# Editing a minibinder against a DUF523 protein

Our target was a DUF523 domain-containing protein from Spirochaetales.

Target sequence: MKKDTLVISACLAGSCCRYDGSSAPLSCLNELAEVFELIALCPEQLGGLPSPRPCAELVAGRVLTKDGSDLTEAFLKGARTSLSLARAQGCRAALLMERSPSCGSTCVYDGTFSGTLVEGEGIFASLLREQGFSLYTPKTIDALMKASTALCGSGPR

Starting binder: QFTLEEVKAAAEKSGDEENFDIGYEILKALGKDFVRENPESTFKILEEPGLREYAEELIQAFLNQ

Structure prediction before any mutation:
Amino acid sequence: MKKDTLVISACLAGSCCRYDGSSAPLSCLNELAEVFELIALCPEQLGGLPSPRPCAELVAGRVLTKDGSDLTEAFLKGARTSLSLARAQGCRAALLMERSPSCGSTCVYDGTFSGTLVEGEGIFASLLREQGFSLYTPKTIDALMKASTALCGSGPR
Amino acid sequence: QFTLEEVKAAAEKSGDEENFDIGYEILKALGKDFVRENPESTFKILEEPGLREYAEELIQAFLNQ
């Protein structure tokens, strides 16, 4: 029968779309694909940013590179487009890469370009949470899988 | 009918390569079945990042590959 859709950060699905041109594929990607119809999105690419690209961090509500380039509008464009894609496919949950100024949902870099993390959310993660999405990270995949059992297979017969 | 390579070349010639890349990523994320079944929604989504000039050609090329 029809699987529920899940937004997943494209790098977690194996796409080489991270700022340094790498990917970060999940070892359990096949198991996720058996349960969910995966929608692999990179909000930074959907905002027009290349891969590779300079590192960016959140600074007082803006997304800046170390040299001071302001990427905020590209991040917002990508986040809004990504939300539209998720909504068009009836999606209500996302599995997002940590620390990213787009996808980070528990922590982000603090804007000092020093490798220091703070609690916070990236632009896309914050938008999704405002819209009522359930957000997961690689560290909370077990919770995602439990929720998928409740969402997909919990309905009465 | 245009291939993806032809649409990309036209976009590059017009200075719109960024919009082509974004549009292609959108179509890949939606998938051929969604695009084929939901043309109006697809156009709306493509308009959000500002891709208007090549949307029909891009959709046609994507579906035909």

Every structure and binding outcome here was computed rather than measured.

## Mutant 1

We began with I26W, F34Y and P49W in the binder. On the target, I26 had rested against T81 and L85, F34 had met A88, and P49 had made a backbone hydrogen bond to K77. The mutant was predicted to bind worse. No reliable pose emerged, perhaps because the larger rings crowded the interface.

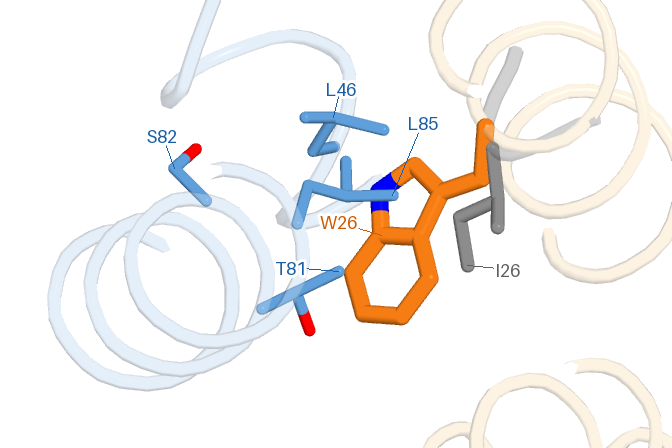
I26W overlaid on the parent's pose, with the old side chain gray, the new one orange and target L46, T81, S82 and L85 blue. Each close-up shows one of several predicted models, with close polar atoms joined by dashes; the description keeps to bonds found in a majority of the models.

## Mutant 2

Next came E25Q, F34L and E48Q. E25 had grazed target L46, F34 had touched target A88, and E48 had hydrogen-bonded to target S84. This set was computed to be unfavorable and could not be placed confidently. Glutamine accepts hydrogen bonds less strongly than glutamate, which may have mattered.

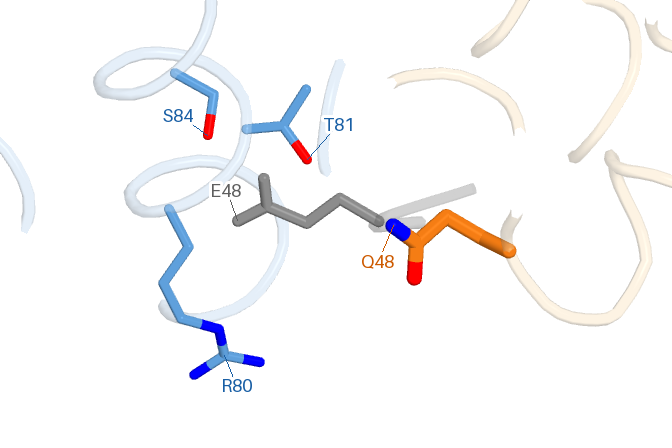
E48Q overlaid on the parent's pose, near target R80, T81 and S84.

## Mutant 3

E18L, E25Q and E48K removed three glutamates, which had respectively contacted target G48, L46 (faintly) and S84. Again the binder was predicted to bind worse, with its placement uncertain. Lysine cannot accept a hydrogen bond, and nearby target K77 and R80 may have repelled it.

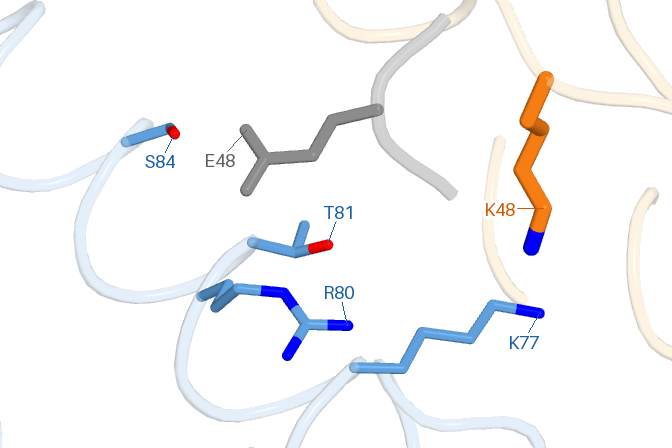
E48K overlaid on the parent's pose, near target K77, R80, T81 and S84.

## Mutant 4

S41E and P49A both lay in the binder's fourth helix. S41 had no lasting target contact, while P49 had its backbone bond to target K77. The pair was computed to be favorable and entered the parent sequence.

A49 kept that bond and E41 brushed target A88, although A29 lost target L85 and E48 lost its bond to target S84. These contacts hardly explained the gain; possibly alanine suited the helix better than proline.

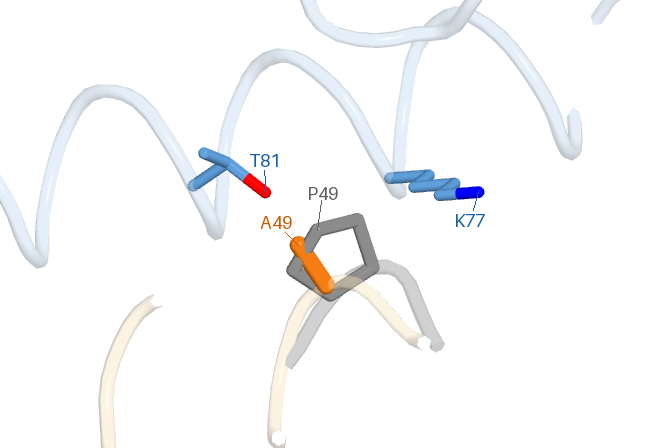
P49A beside target K77 and T81.

## Mutant 5

L30I, F34L and A49V changed residues that had touched, on the target, L85, the A88 and Q89 pair, and K77, respectively. The mutant was predicted to bind far worse and had no dependable pose. Isoleucine and valine branch close to the backbone, which may have disturbed these helices.

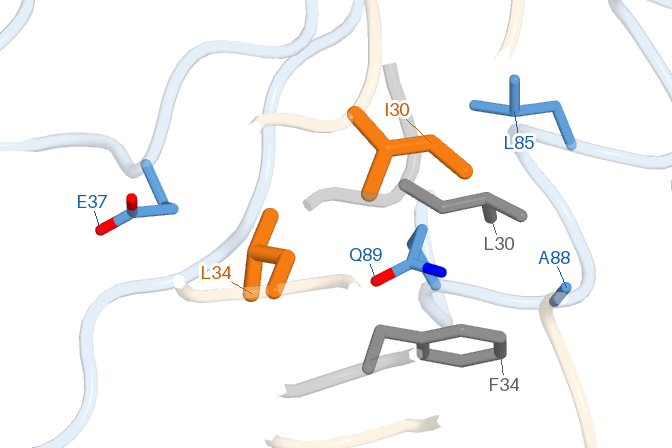
F34L and L30I with target E37, L85, A88 and Q89.

## Mutant 6

What about L30W, F34M and E48N? L30 had leaned on target L85, F34 had met target A88 and Q89, and E48 now only skimmed target S84. The combination was computed to be strongly unfavorable. Its contacts remained unresolved, but tryptophan may have fitted poorly into a space that suited leucine.

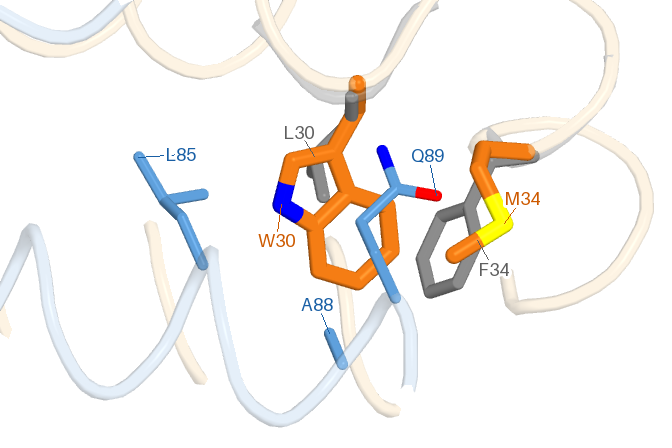
L30W and F34M overlaid on the parent's pose, near target L85, A88 and Q89.

## Mutant 7

Then came E18P, I22A and L46F. In the binder's second helix, E18 had touched target G48, and I22 target L46 and G48; the binder's own L46 had no persistent target contact. This mutant was predicted to bind far better and became the parent sequence.

P18 just reached target G48, A22 kept target L46, and F46 still made no regular contact. Elsewhere, E25 settled against target Q45, A29 regained target L85, and E48 recovered its bond to target S84, while A49 lost its bond to target K77. A smaller residue 22 may have let the helix sit closer, though no edit was tested alone.

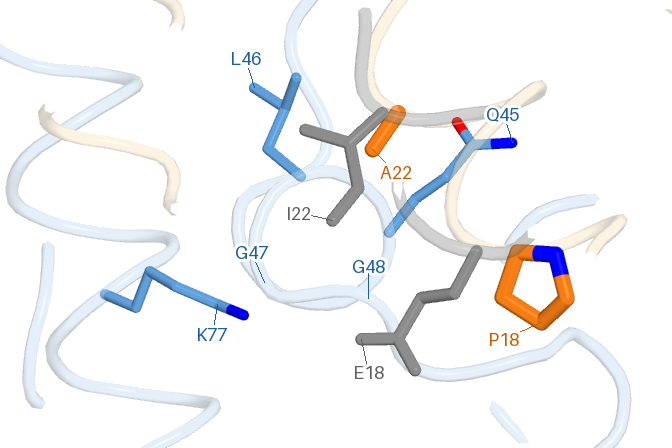
I22A and E18P with target Q45, L46, G47 and G48.

## Mutant 8

P18E, F34N and I45F replaced residues that had respectively met target G48 (lightly), A88 and L85. Together they were computed to be highly unfavorable.

E18 lay against target G48 and P50, F45 spread across target S84, L85 and A88, and A49 traded packing on target T81 for its bond to target K77. But N34 lost steady contact, and E48 lost its bond to target S84. The bulky F45 may have shifted the fourth helix, so its wider reach need not have meant a better fit.

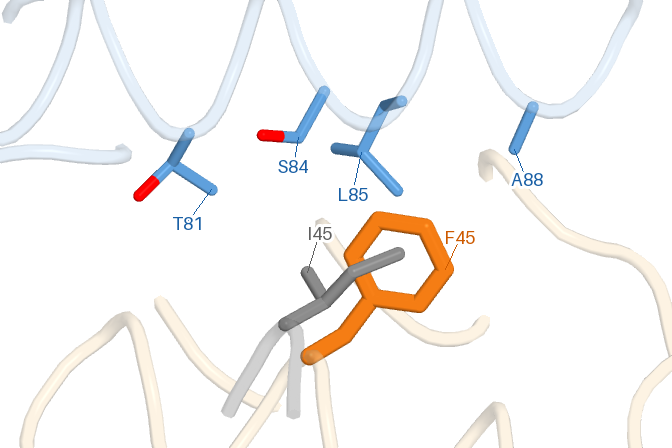
I45F with target T81, S84, L85 and A88.

## Mutant 9

The next edits were D21V, F34Y and I45K. D21 had grazed target Q45, while F34 and I45 had covered target A88 and L85. The result was predicted to bind much worse, with no trustworthy pose. Burying lysine's charge against a leucine was one plausible cost.

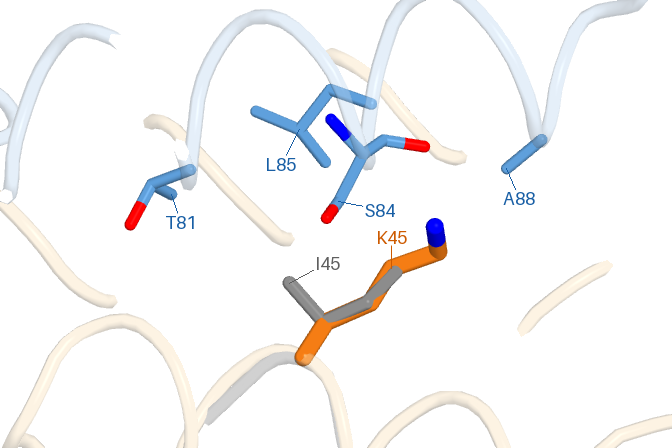
I45K overlaid on the parent's pose, near target T81, S84, L85 and A88.

## Mutant 10

E25D, I26P and L30M all fell in the second helix. E25 had touched target Q45, I26 target T81 and L85, and L30 target L85, with a backbone bond to target Q89. They were computed to be very unfavorable, and no convincing complex emerged. Proline lacks a backbone amide hydrogen and probably disrupted the middle of this helix.

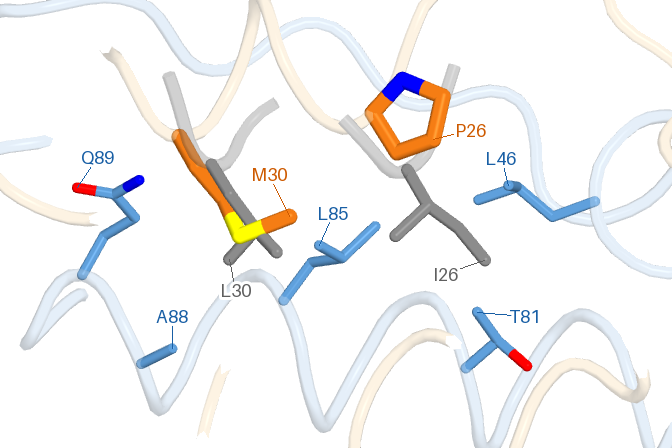
L30M and I26P with target L46, T81, L85 and Q89.

## Mutant 11

With E25M, L30D and F34Y, the old partners were target Q45 for E25, target L85 and Q89 for L30, and target A88 for F34. This binder was predicted to bind far worse and could not be positioned reliably. A short, charged aspartate may have been a poor replacement in hydrophobic packing.

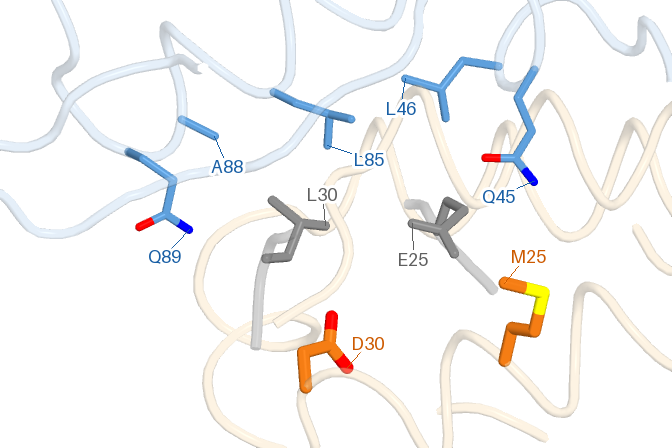
L30D and E25M overlaid on the parent's pose, near target Q45, L46, L85 and Q89.

## Mutant 12

P18Q, F34L and E48S altered, in order, a faint contact with target G48, packing against target A88, and the bond to target S84. The trio was computed to be markedly unfavorable, leaving the pose in doubt. Serine may have been too short to replace glutamate's hydrogen bond.

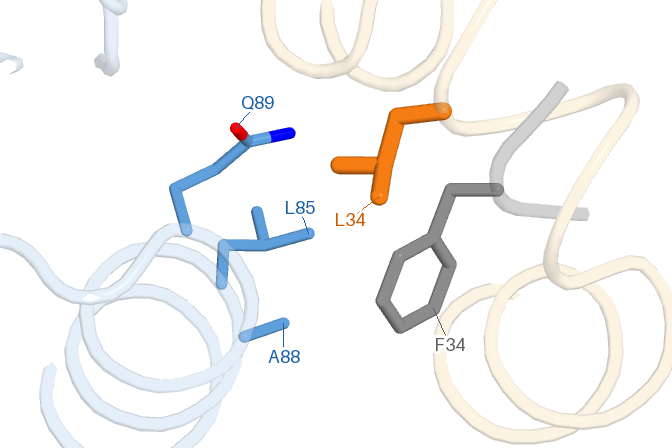
F34L beside target L85, A88 and Q89.

## Mutant 13

Now consider F2L, D21E and E25M. F2, in a loop, had no stable target contact; D21 had skimmed target Q45, and E25 had rested on it. The mutant was predicted to bind better, and all three edits joined the parent sequence.

M25 reached target L41, C42, Q45 and L46, E21 packed against target Q45, and I26 gained target L46. Flexible, nonpolar methionine probably suited this largely hydrophobic patch. E25M had also appeared in mutant 11, where its companions may have masked a benefit.

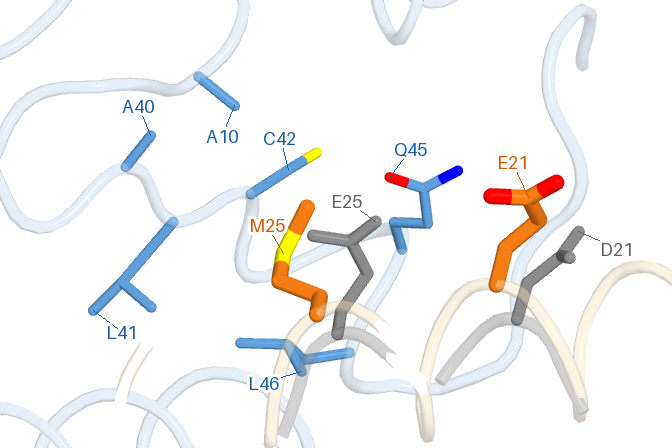
E25M and D21E with target L41, C42, Q45 and L46.

## Mutant 14

E21L, F34Y and E48R followed, at positions that had respectively met target Q45, A88 and S84. They were computed to be strongly unfavorable. L21 and Y34 kept their partners, but R48 only brushed target K77 and S84. The lost hydrogen bond and a positive charge near lysine may both have contributed.

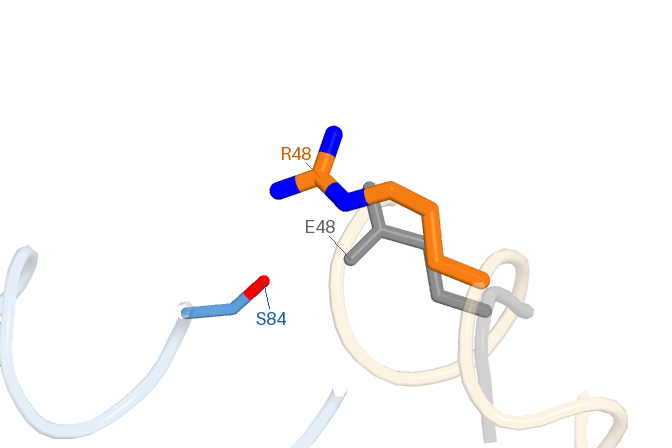
E48R beside target S84.

## Mutant 15

P18N, E21N and F34L changed residues that now lay against target P50, Q45 and A88, respectively. This mutant was predicted to bind about as well as the parent sequence, which was retained.

Both asparagines kept the existing partners, and L34 moved to target Q89. I45 gained target S84, while I26 lost target L46. The changes may have balanced out, suggesting that F34L alone did not explain the earlier losses.

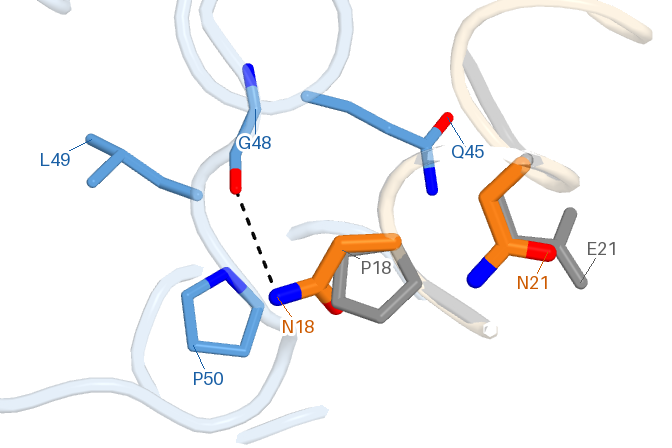
P18N and E21N with target Q45, G48, L49 and P50.

## Mutant 16

Next were E21D, F34A and E48F. E21 had touched target Q45, F34 target A88, and E48 had bonded to target S84. The set was computed to be unfavorable. D21 kept its partner, A34 made no lasting contact, and F48 lay against target R80 and T81. That new packing apparently could not repay the contacts lost.

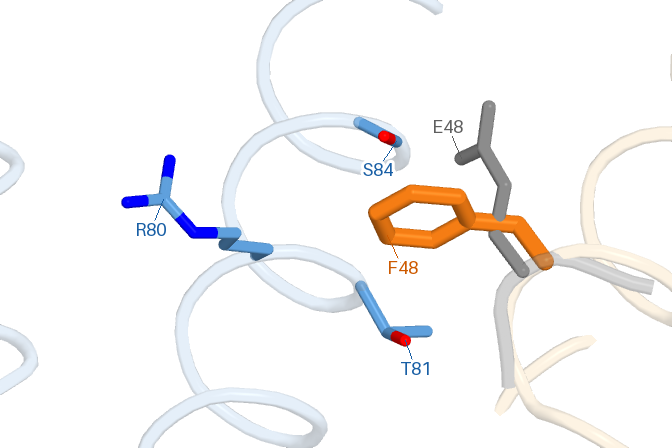
E48F with target R80, T81 and S84.

## Mutant 17

A22E, A29L and E48R enlarged three side chains. A22 had touched target L46, A29 had met target L85 with a backbone bond to target Q89, and E48 had bonded to target S84. The mutant was predicted to bind far worse, without a credible pose. Crowding at the alanine sites or misplaced charges could have been responsible.

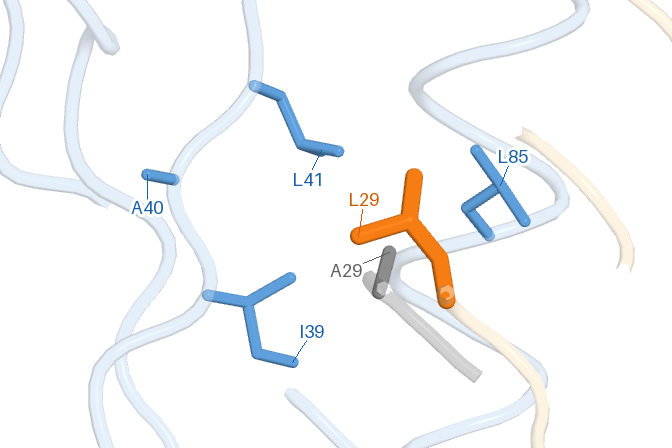
A29L overlaid on the parent's pose, near target I39, A40, L41 and L85.

## What the predictions favored

The best design was mutant 13, carrying F2L, E18P, D21E, I22A, E25M, S41E, L46F and P49A. It was predicted to bind far better than the start, with a confidently modelled interface.

Final binder: QLTLEEVKAAAEKSGDEPNFEAGYMILKALGKDFVRENPEETFKIFEEAGLREYAEELIQAFLNQ

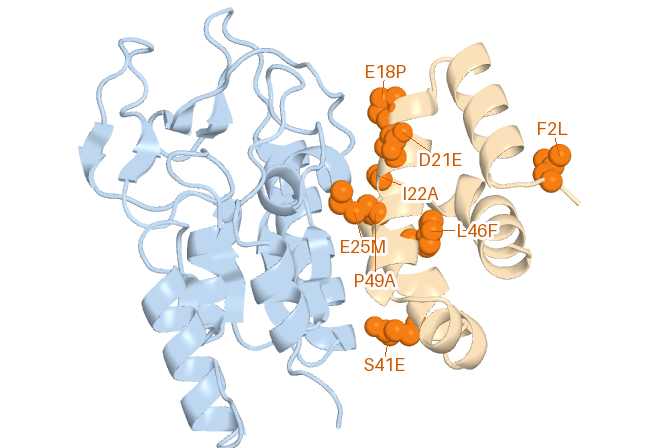
The whole final complex, with the target pale blue, the binder pale orange and side chains that differ from the start as orange spheres.

So what did this target want? Because edits always came in groups, each preference is an inference. The predictions favored a hydrophobic cluster of binder I26, A29, L30 and I45 around target L85, with backbone bonds from A29 and L30 to target Q89. Alongside it, they favored methionine at binder position 25 across target L41, C42, Q45 and L46, and small alanines at 22 and 49, against target L46 and T81 respectively.

At binder position 48 they favored glutamate, hydrogen-bonded to target S84: every mutant that replaced it was predicted to bind worse. Binder positions 18, 21 and 34 seemed more forgiving, together tolerating two asparagines and a leucine, though 34 appeared to need a sizeable nonpolar side chain near target A88 and Q89.

The predictions argued against charges or bulky rings in the cluster around target L85, proline in the middle of the binder's second helix, and a positive charge at binder position 48.